# Minibinder design against a Streptomyces MazG-like family protein

Target sequence: MTLTTPDSWPVIARLVAWLDANNGRTPQEITLRLLKLSEETGEVAQAWIGTLGQNPRKGTTHTREDVVDELCDVIVTAMVAMTSITDTPGDAFARKLAQIAELRLGNTDPAAEFAATATP

Starting binder: SLSPEAAFFEFVLEEDDPRLQRQLARIARRGYEVAKQLAERSDDPGAEDRVETLEYLLERIEEAAENNDFEAFRKYFRLFLRNL

The two are predicted to dock like this:
């Protein structure tokens, strides 16, 4: 989630401008941009299953790099959809990330977390 | 019961829109491909029968989308969801 740079949003804005120039930004077009998420998550699943392969004799059809590439497509698709819906997608994402971090990390002692992963 | 994602597809299905149908058809194809991958890893003979059913329905979905046959598309897409 935090693997992209803060500057990714200007590139996404250019992509959305290109999409808008070609397709408009009607509610129908935004619906299409949201539906694409379902397609992309299916591609992640397909790629991950493909890395598991059967063997010893059959091998695999996908690599972990393929899975990462499909996850990148999911991230870009979500950012495009956000930019299609709000004028401040970067602020929205940063606020949400800070909220999640506070909820999950601000309330947890790192030493207690290591202990919690050790089961009797 | 109907998952939130399936409910979204049902909402979209009510639109007579070729672009929405083609996007739903791509989603169905991904679902079929995953089901096929899983069947290849499974010892359950019912998995192969399900894949055959999904393949038939997917072909009908893609044909309906190509022909802009919105009623046929809704019929086969709903059947596809029930078998997925």
């Amino acid at each position: 989630m935090t693997l992209t740079t803060p500057d990714s949003w200007p590139v996404i804005a250019r992509l959305v401008a290109w999409l808008d120039a070609n397709n408009g930004r009607t509610p129908q077009e935004i619906t299409l941009r949201l539906l694409k998420l379902s397609e992309e998550t299916g591609e992640v699943a397909q790629a991950w299953i493909g890395t598991l392969g059967q063997n010893p004799r059959k091998g695999t059809t996908h690599t972990r790099e393929d899975v990462v590439d499909e996850l990148c497509d999911v991230i870009v698709t979500a950012m495009v959809a956000m930019t299609s819906i709000t004028d401040t997608p970067g602020d929205a994402f940063a606020r949400k990330l800070a909220q999640i971090a506070e909820l999950r990390l601000g309330n947890t002692d790192p030493a207690a977390e290591f202990a919690a992963t050790a089961t009797p | 019961s109907l998952s939130p994602e399936a409910a979204f597809f049902e909402f979209v299905l009510e639109e007579d829109d070729p672009r929405l149908q083609r996007q739903l058809a791509r989603i169905a194809r991904r679902g079929y491909e995953v089901a096929k991958q899983l069947a290849e890893r499974s010892d359950d003979p019912g998995a192969e029968d399900r894949v055959e059913t999904l393949e038939y329905l997917l072909e009908r979905i893609e044909e309906a989308a190509e022909n802009n046959d919105f009623e046929a598309f809704r019929k086969y897409f709903r059947l596809f969801l029930r078998n997925l």

All structures and binding outcomes here were computed, not measured.

## The target's Leu35 patch and Gln54 loop

E5H+Q23D+L24V ranked far worse than the starting binder, which remained the template, the best design so far. Binder Glu5, on helix 1, had hydrogen-bonded to target Ser38. On helix 2, Gln23 had met target Leu32, Leu35 and Glu39, while Leu24 only grazed the target. The mutant could not be placed reliably, but aspartate beside target Glu39 may have caused repulsion.

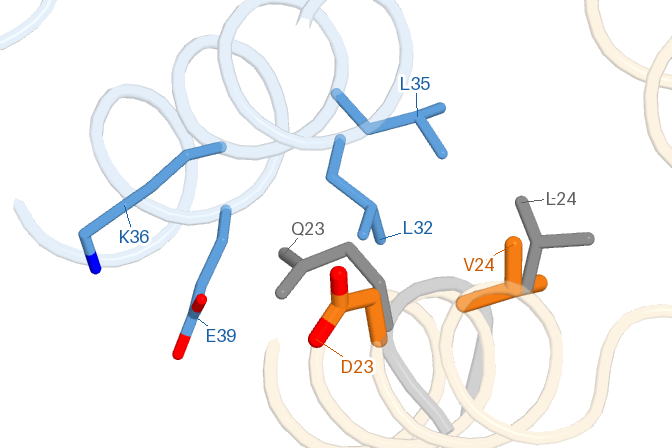
Q23D+L24V overlaid on the template's pose near target Leu35 and Glu39, with old side chains gray, new ones orange and target residues blue. The close-ups each come from a single predicted structure, whose polar contacts are dashed; only those that persist from model to model count as bonds in the text.

F8Y+R19F+R41L was predicted to be severely damaging. In the template, Phe8 had rested on target Leu34 and Leu35, Arg19 had formed a salt bridge with target Glu29, and Arg41 had hydrogen-bonded to the target's Gly53 backbone. No dependable pose emerged, though neither arginine's replacement could supply those polar bonds.

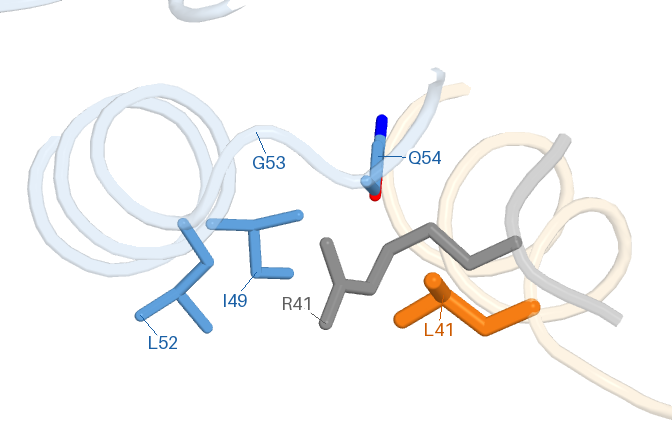
R41L beside target Leu52, Gly53 and Gln54.

I27Y+E40S+R41W underperformed in silico. Binder Ile27 had fitted against target Leu35, Ser38 and Glu39, while Glu40 and Arg41, further along helix 2, faced the target's Gln54 loop. Bulky rings may have crowded these sites, but the mutant's placement was uncertain.

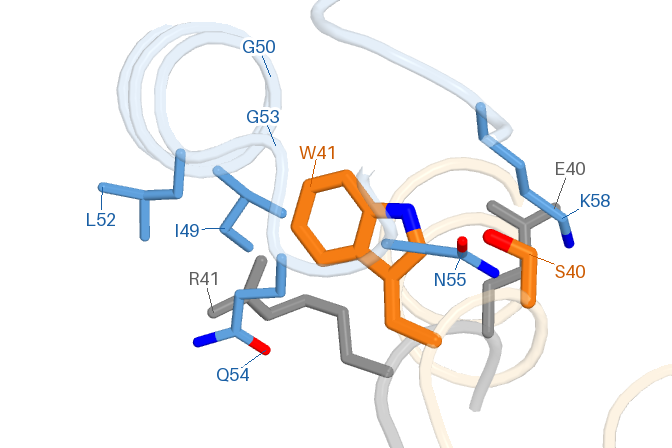
E40S+R41W near target Leu52, Gln54 and Lys58.

## Around the target's Thr31 and Ser38

L20Y+R30V was predicted to strengthen binding and became the template. Binder Tyr20 covered target Gln28, Thr31 and Leu32, as leucine had. Val30 gave up arginine's hydrogen bond to target Gln46 and sat against target Gly42 and Glu43. Tyrosine plausibly suited a partly polar patch, and compact valine a close approach to glycine, but neither change was tested alone.

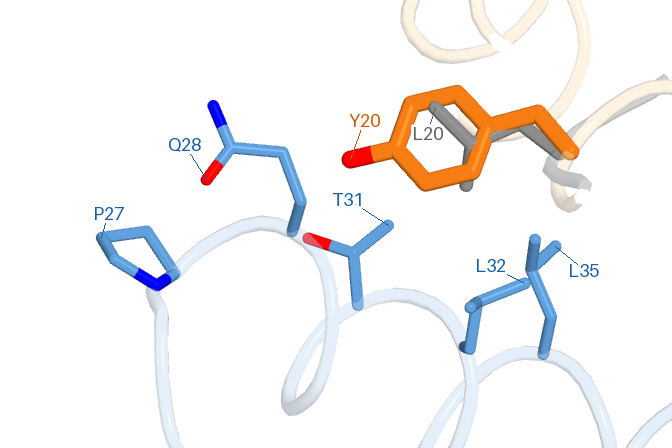
L20Y against target Gln28, Thr31 and Leu32.

E5K+F8M+Y20A was computed to be unfavorable. Binder Lys5 lost the hydrogen bond to target Ser38, whereas Met8 kept phenylalanine's partners. Ala20 reached only target Leu32. Helix 1 picked up contacts with target Thr31 and Leu32, apparently too little to offset losses such as the tyrosine ring.

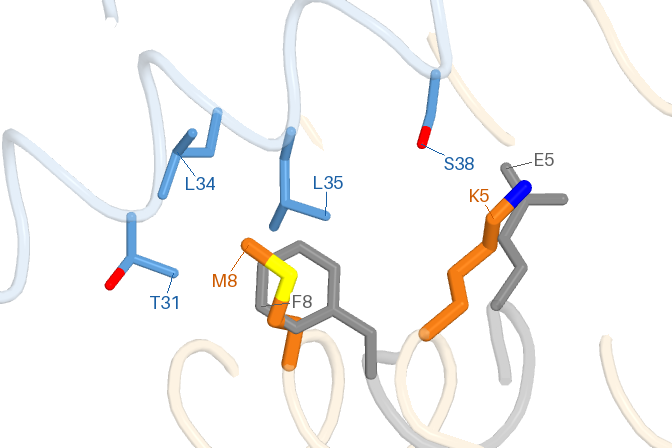
E5K+F8M beside target Thr31, Leu34, Leu35 and Ser38.

E5A+R26K was predicted to be tolerated, ranking about level, and was not carried forward. Binder Ala5 let go of target Ser38, and Lys26 still leaned on target Glu39 without arginine's salt bridge. Neither polar bond therefore seemed essential.

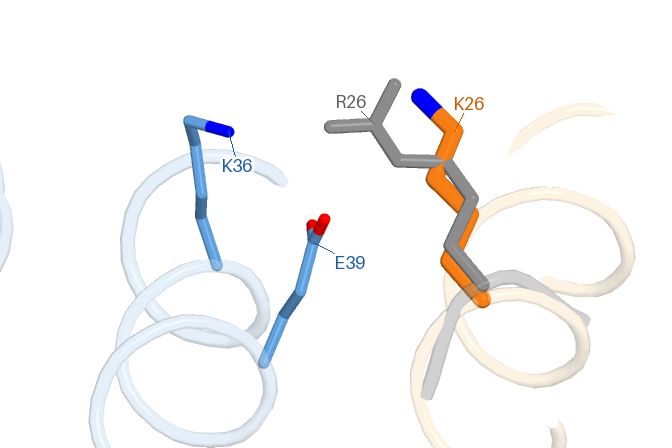
R26K near target Lys36 and Glu39.

F9M+R19E+Q23M ranked far below the template. Binder Phe9 had lain against target Leu35 and Ser38, and Gln23 had hydrogen-bonded to target Glu39. The mutant had no trustworthy pose, but reversing the charge of binder Arg19 could have turned attraction to target Glu29 into repulsion.

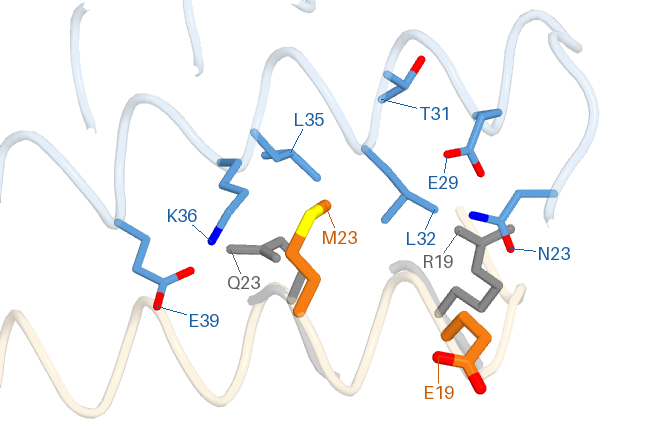
R19E+Q23M overlaid on the template's pose near target Glu29, Leu32 and Glu39.

## Along the binder's second helix

Q37R+R41F was predicted to weaken binding. Binder Arg37 stayed on target Ile49 but lost glutamine's contact with target Gln46, including a hydrogen bond to its backbone. Phe41 touched target Gln54 as arginine had, so the contacts pointed tentatively to position 37.

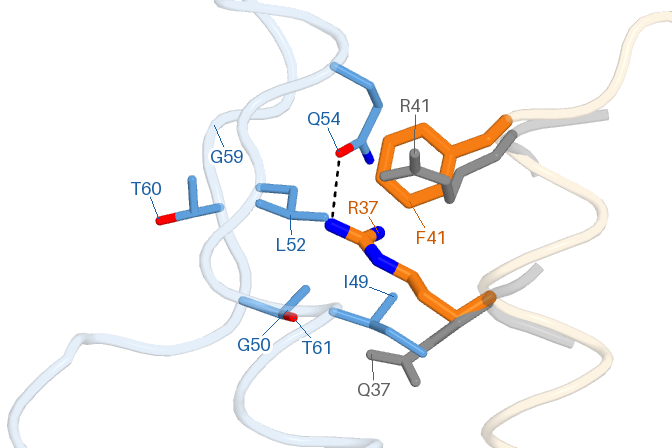
Q37R+R41F near target Ile49 and Gln54.

D17P+Q23T+L24M underperformed badly in silico. The shorter Thr23 of the binder kept target Leu35 but lost Leu32 and the hydrogen bond to Glu39. Pro17, in a binder loop, shed a marginal contact with target Gln28, while Met24 settled onto target Leu35. Lost reach at position 23 or a stiffened loop may have outweighed that gain.

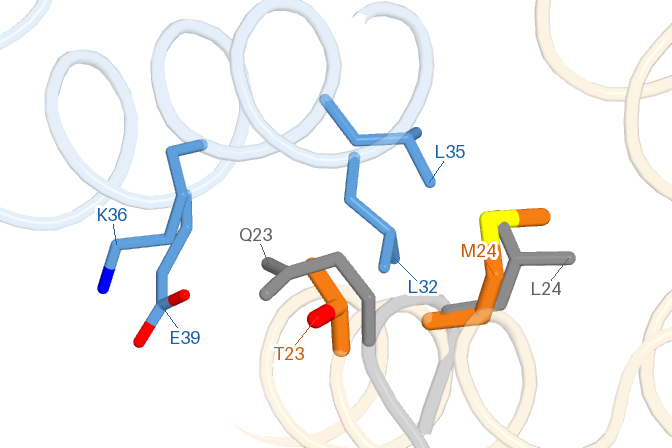
Q23T+L24M beside target Leu32, Leu35 and Glu39.

For F9Y+Y20R, the computed effect was strongly unfavorable. Binder Phe9 had covered target Leu35 and Ser38, and Tyr20 target Gln28, Thr31 and Leu32. Burying a hydroxyl and a charge near those leucines could have been costly, although no reliable structure supported this.

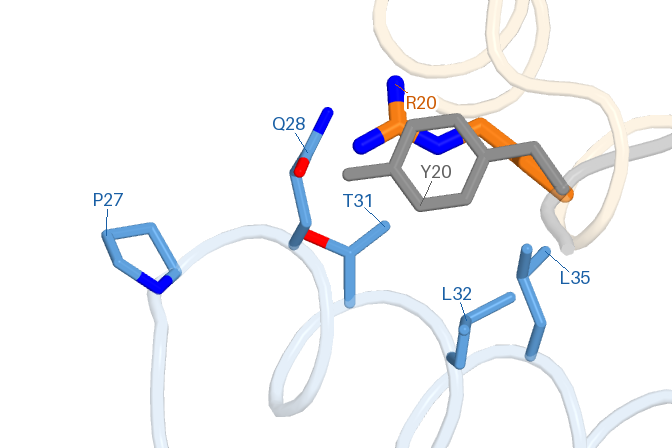
Y20R near target Gln28, Thr31 and Leu32.

Y20L+V30K+V34I ranked much worse. It restored the binder's original Leu20, put a long, charged side chain where Val30 had met target Gly42 and Glu43, and enlarged Val34, which had touched target Gln46. With the pose unresolved, undoing the earlier gain and crowding the target were both possible causes.

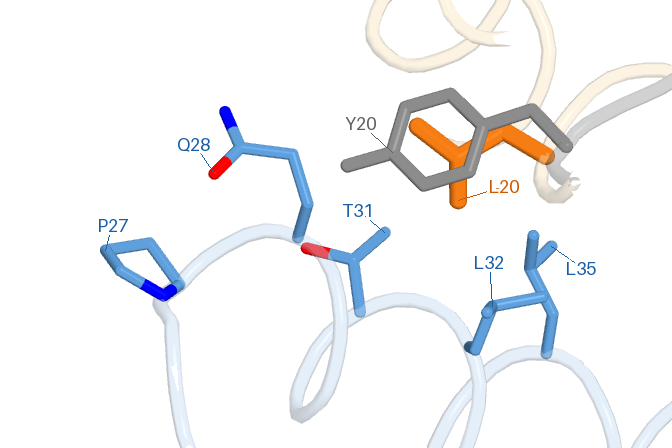
Y20L beside target Gln28, Thr31 and Leu32.

R19K+I27A+Q37E was predicted to weaken binding sharply. Binder Lys19 lost the salt bridge to target Glu29 despite keeping its charge, Ala27 only brushed target Ser38 and Glu39, and Glu37 lost target Gln46. Unlike glutamine, a glutamate side chain cannot donate a hydrogen bond to a backbone carbonyl. Any of these losses could have contributed.

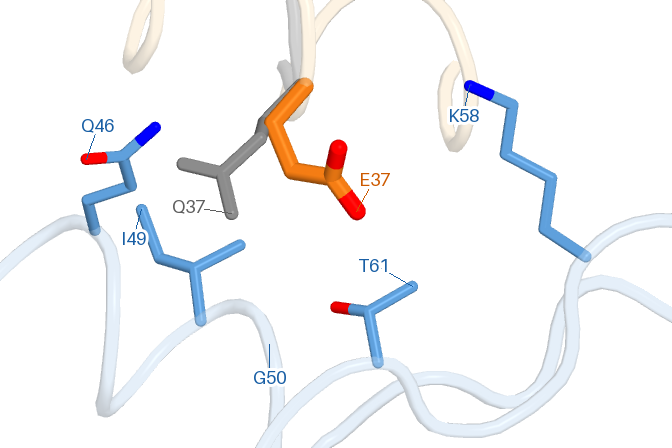
Q37E near target Gln46 and Ile49.

E5D+E40K was predicted to be highly damaging. The shorter Asp5 of the binder may have missed target Ser38, but losing that bond had been tolerated with alanine. Binder Glu40 had lain near target Lys58, so repulsion from a new lysine was plausible, though the mutant gave no firm pose to check.

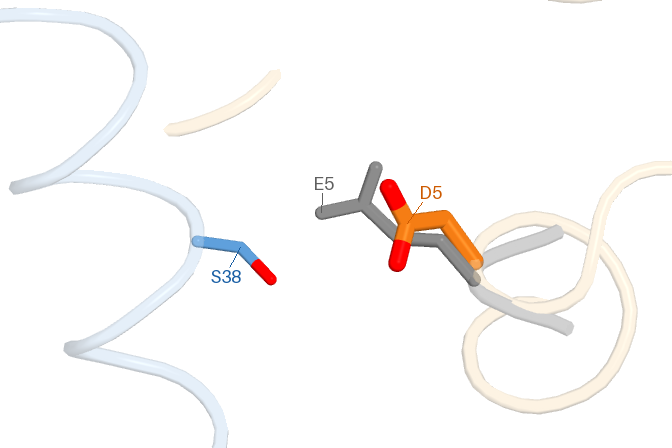
E5D overlaid on the template's pose beside target Ser38.

## Near the target's Lys36 and Asn55

A7Q+Q23M+Y56F outperformed the template in silico and replaced it. Binder Met23 gave up the hydrogen bond to target Glu39 and lay along target Leu35 and Lys36. Binder positions 7 and 56, on helices 1 and 3, made no lasting target contact before or after. Methionine's flexible, nonpolar chain plausibly suited leucine and the hydrocarbon part of lysine, though it was not isolated. Its earlier poor showing probably reflected F9M or R19E.

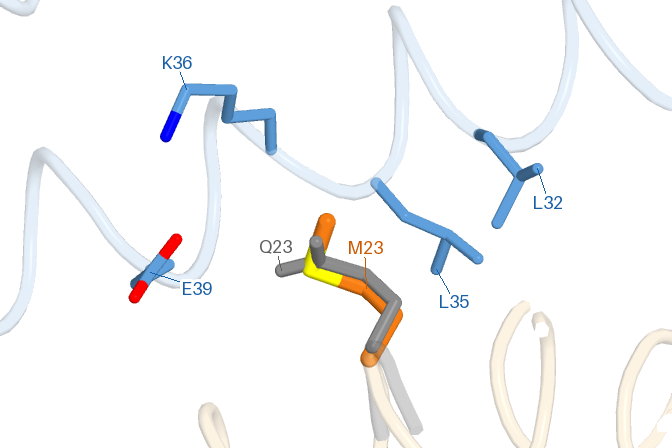
Q23M against target Leu32, Leu35, Lys36 and Glu39.

A6Q+E10L+R41M was predicted to be advantageous and became the template. Binder Met41 lost arginine's bond to the target's Gly53 backbone but spanned target Gln54 and Asn55, and binder Glu40 gained a hydrogen bond to that asparagine. A better fit to the loop was a likely explanation, although binder positions 6 and 10, which held no stable target contact, could have acted indirectly.

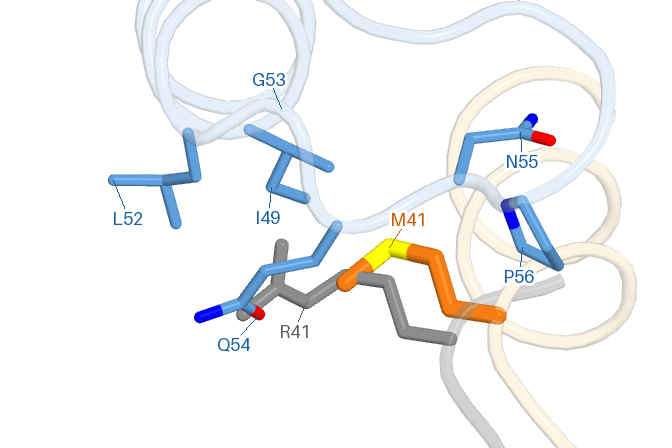
R41M beside target Gly53, Gln54 and Asn55.

R26Q+M41R ranked far worse and was discarded. Binder Gln26 lost the salt bridge and nearly all contact with target Glu39, while the restored Arg41 met target Leu52 instead of Gln54 and Asn55. Since lysine at position 26 had been tolerated without the bridge, lost packing, lost positive charge or the altered loop contact seemed likelier causes.

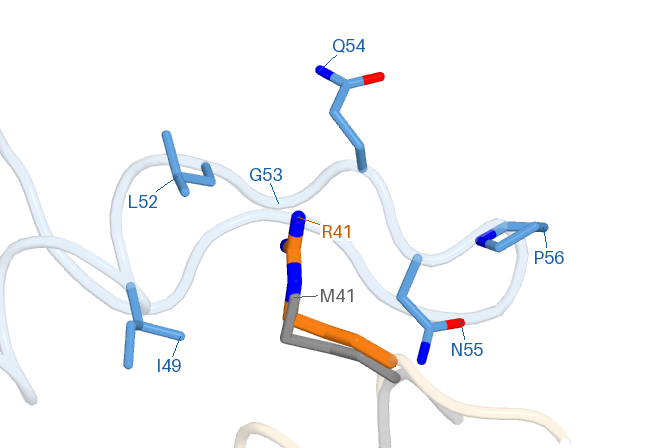
M41R near target Leu52, Gln54 and Asn55.

## The whole interface

The best design carried A6Q+A7Q+E10L+L20Y+Q23M+R30V+R41M+Y56F. It ranked far better than the start, and its interface was predicted with confidence.

Final binder: SLSPEQQFFLFVLEEDDPRYQRMLARIARVGYEVAKQLAEMSDDPGAEDRVETLEFLLERIEEAAENNDFEAFRKYFRLFLRNL

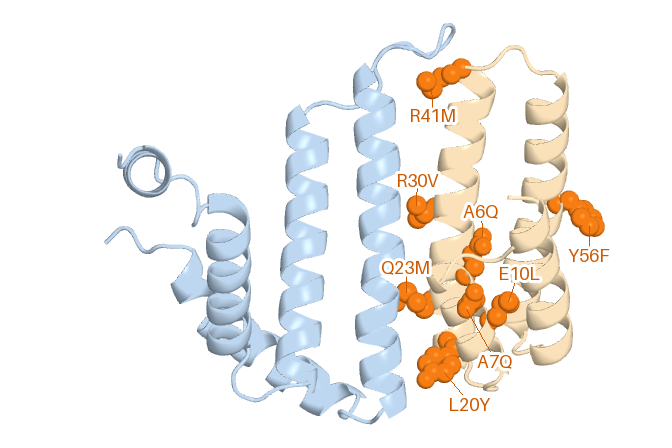
The final complex, with the target pale blue, the binder pale orange and side chains changed from the start as orange spheres.

The predictions favored nonpolar cover for target Leu32 and Leu35, supplied by binder Phe8, Phe9, Val12, Tyr20, Met23 and Ile27. Beside that core, they favored Arg19 opposite target Glu29, a positive side chain at position 26 opposite target Glu39, and compact Val30 over target Gly42. Further along, binder Val34 and Leu38 covered target Gln46 and Ile49, the Gln37 amide bonded to the target backbone, Met41 lay on the loop, and Glu40 paired with target Asn55 and Lys58.

Lower-ranked mutants shortened binder positions 20, 23 or 27, put acids at 19, 23 or 37, or carried lysine at 30 or 40 or a ring at 41. Every mutant combined changes, so these are patterns to avoid rather than verdicts on single residues.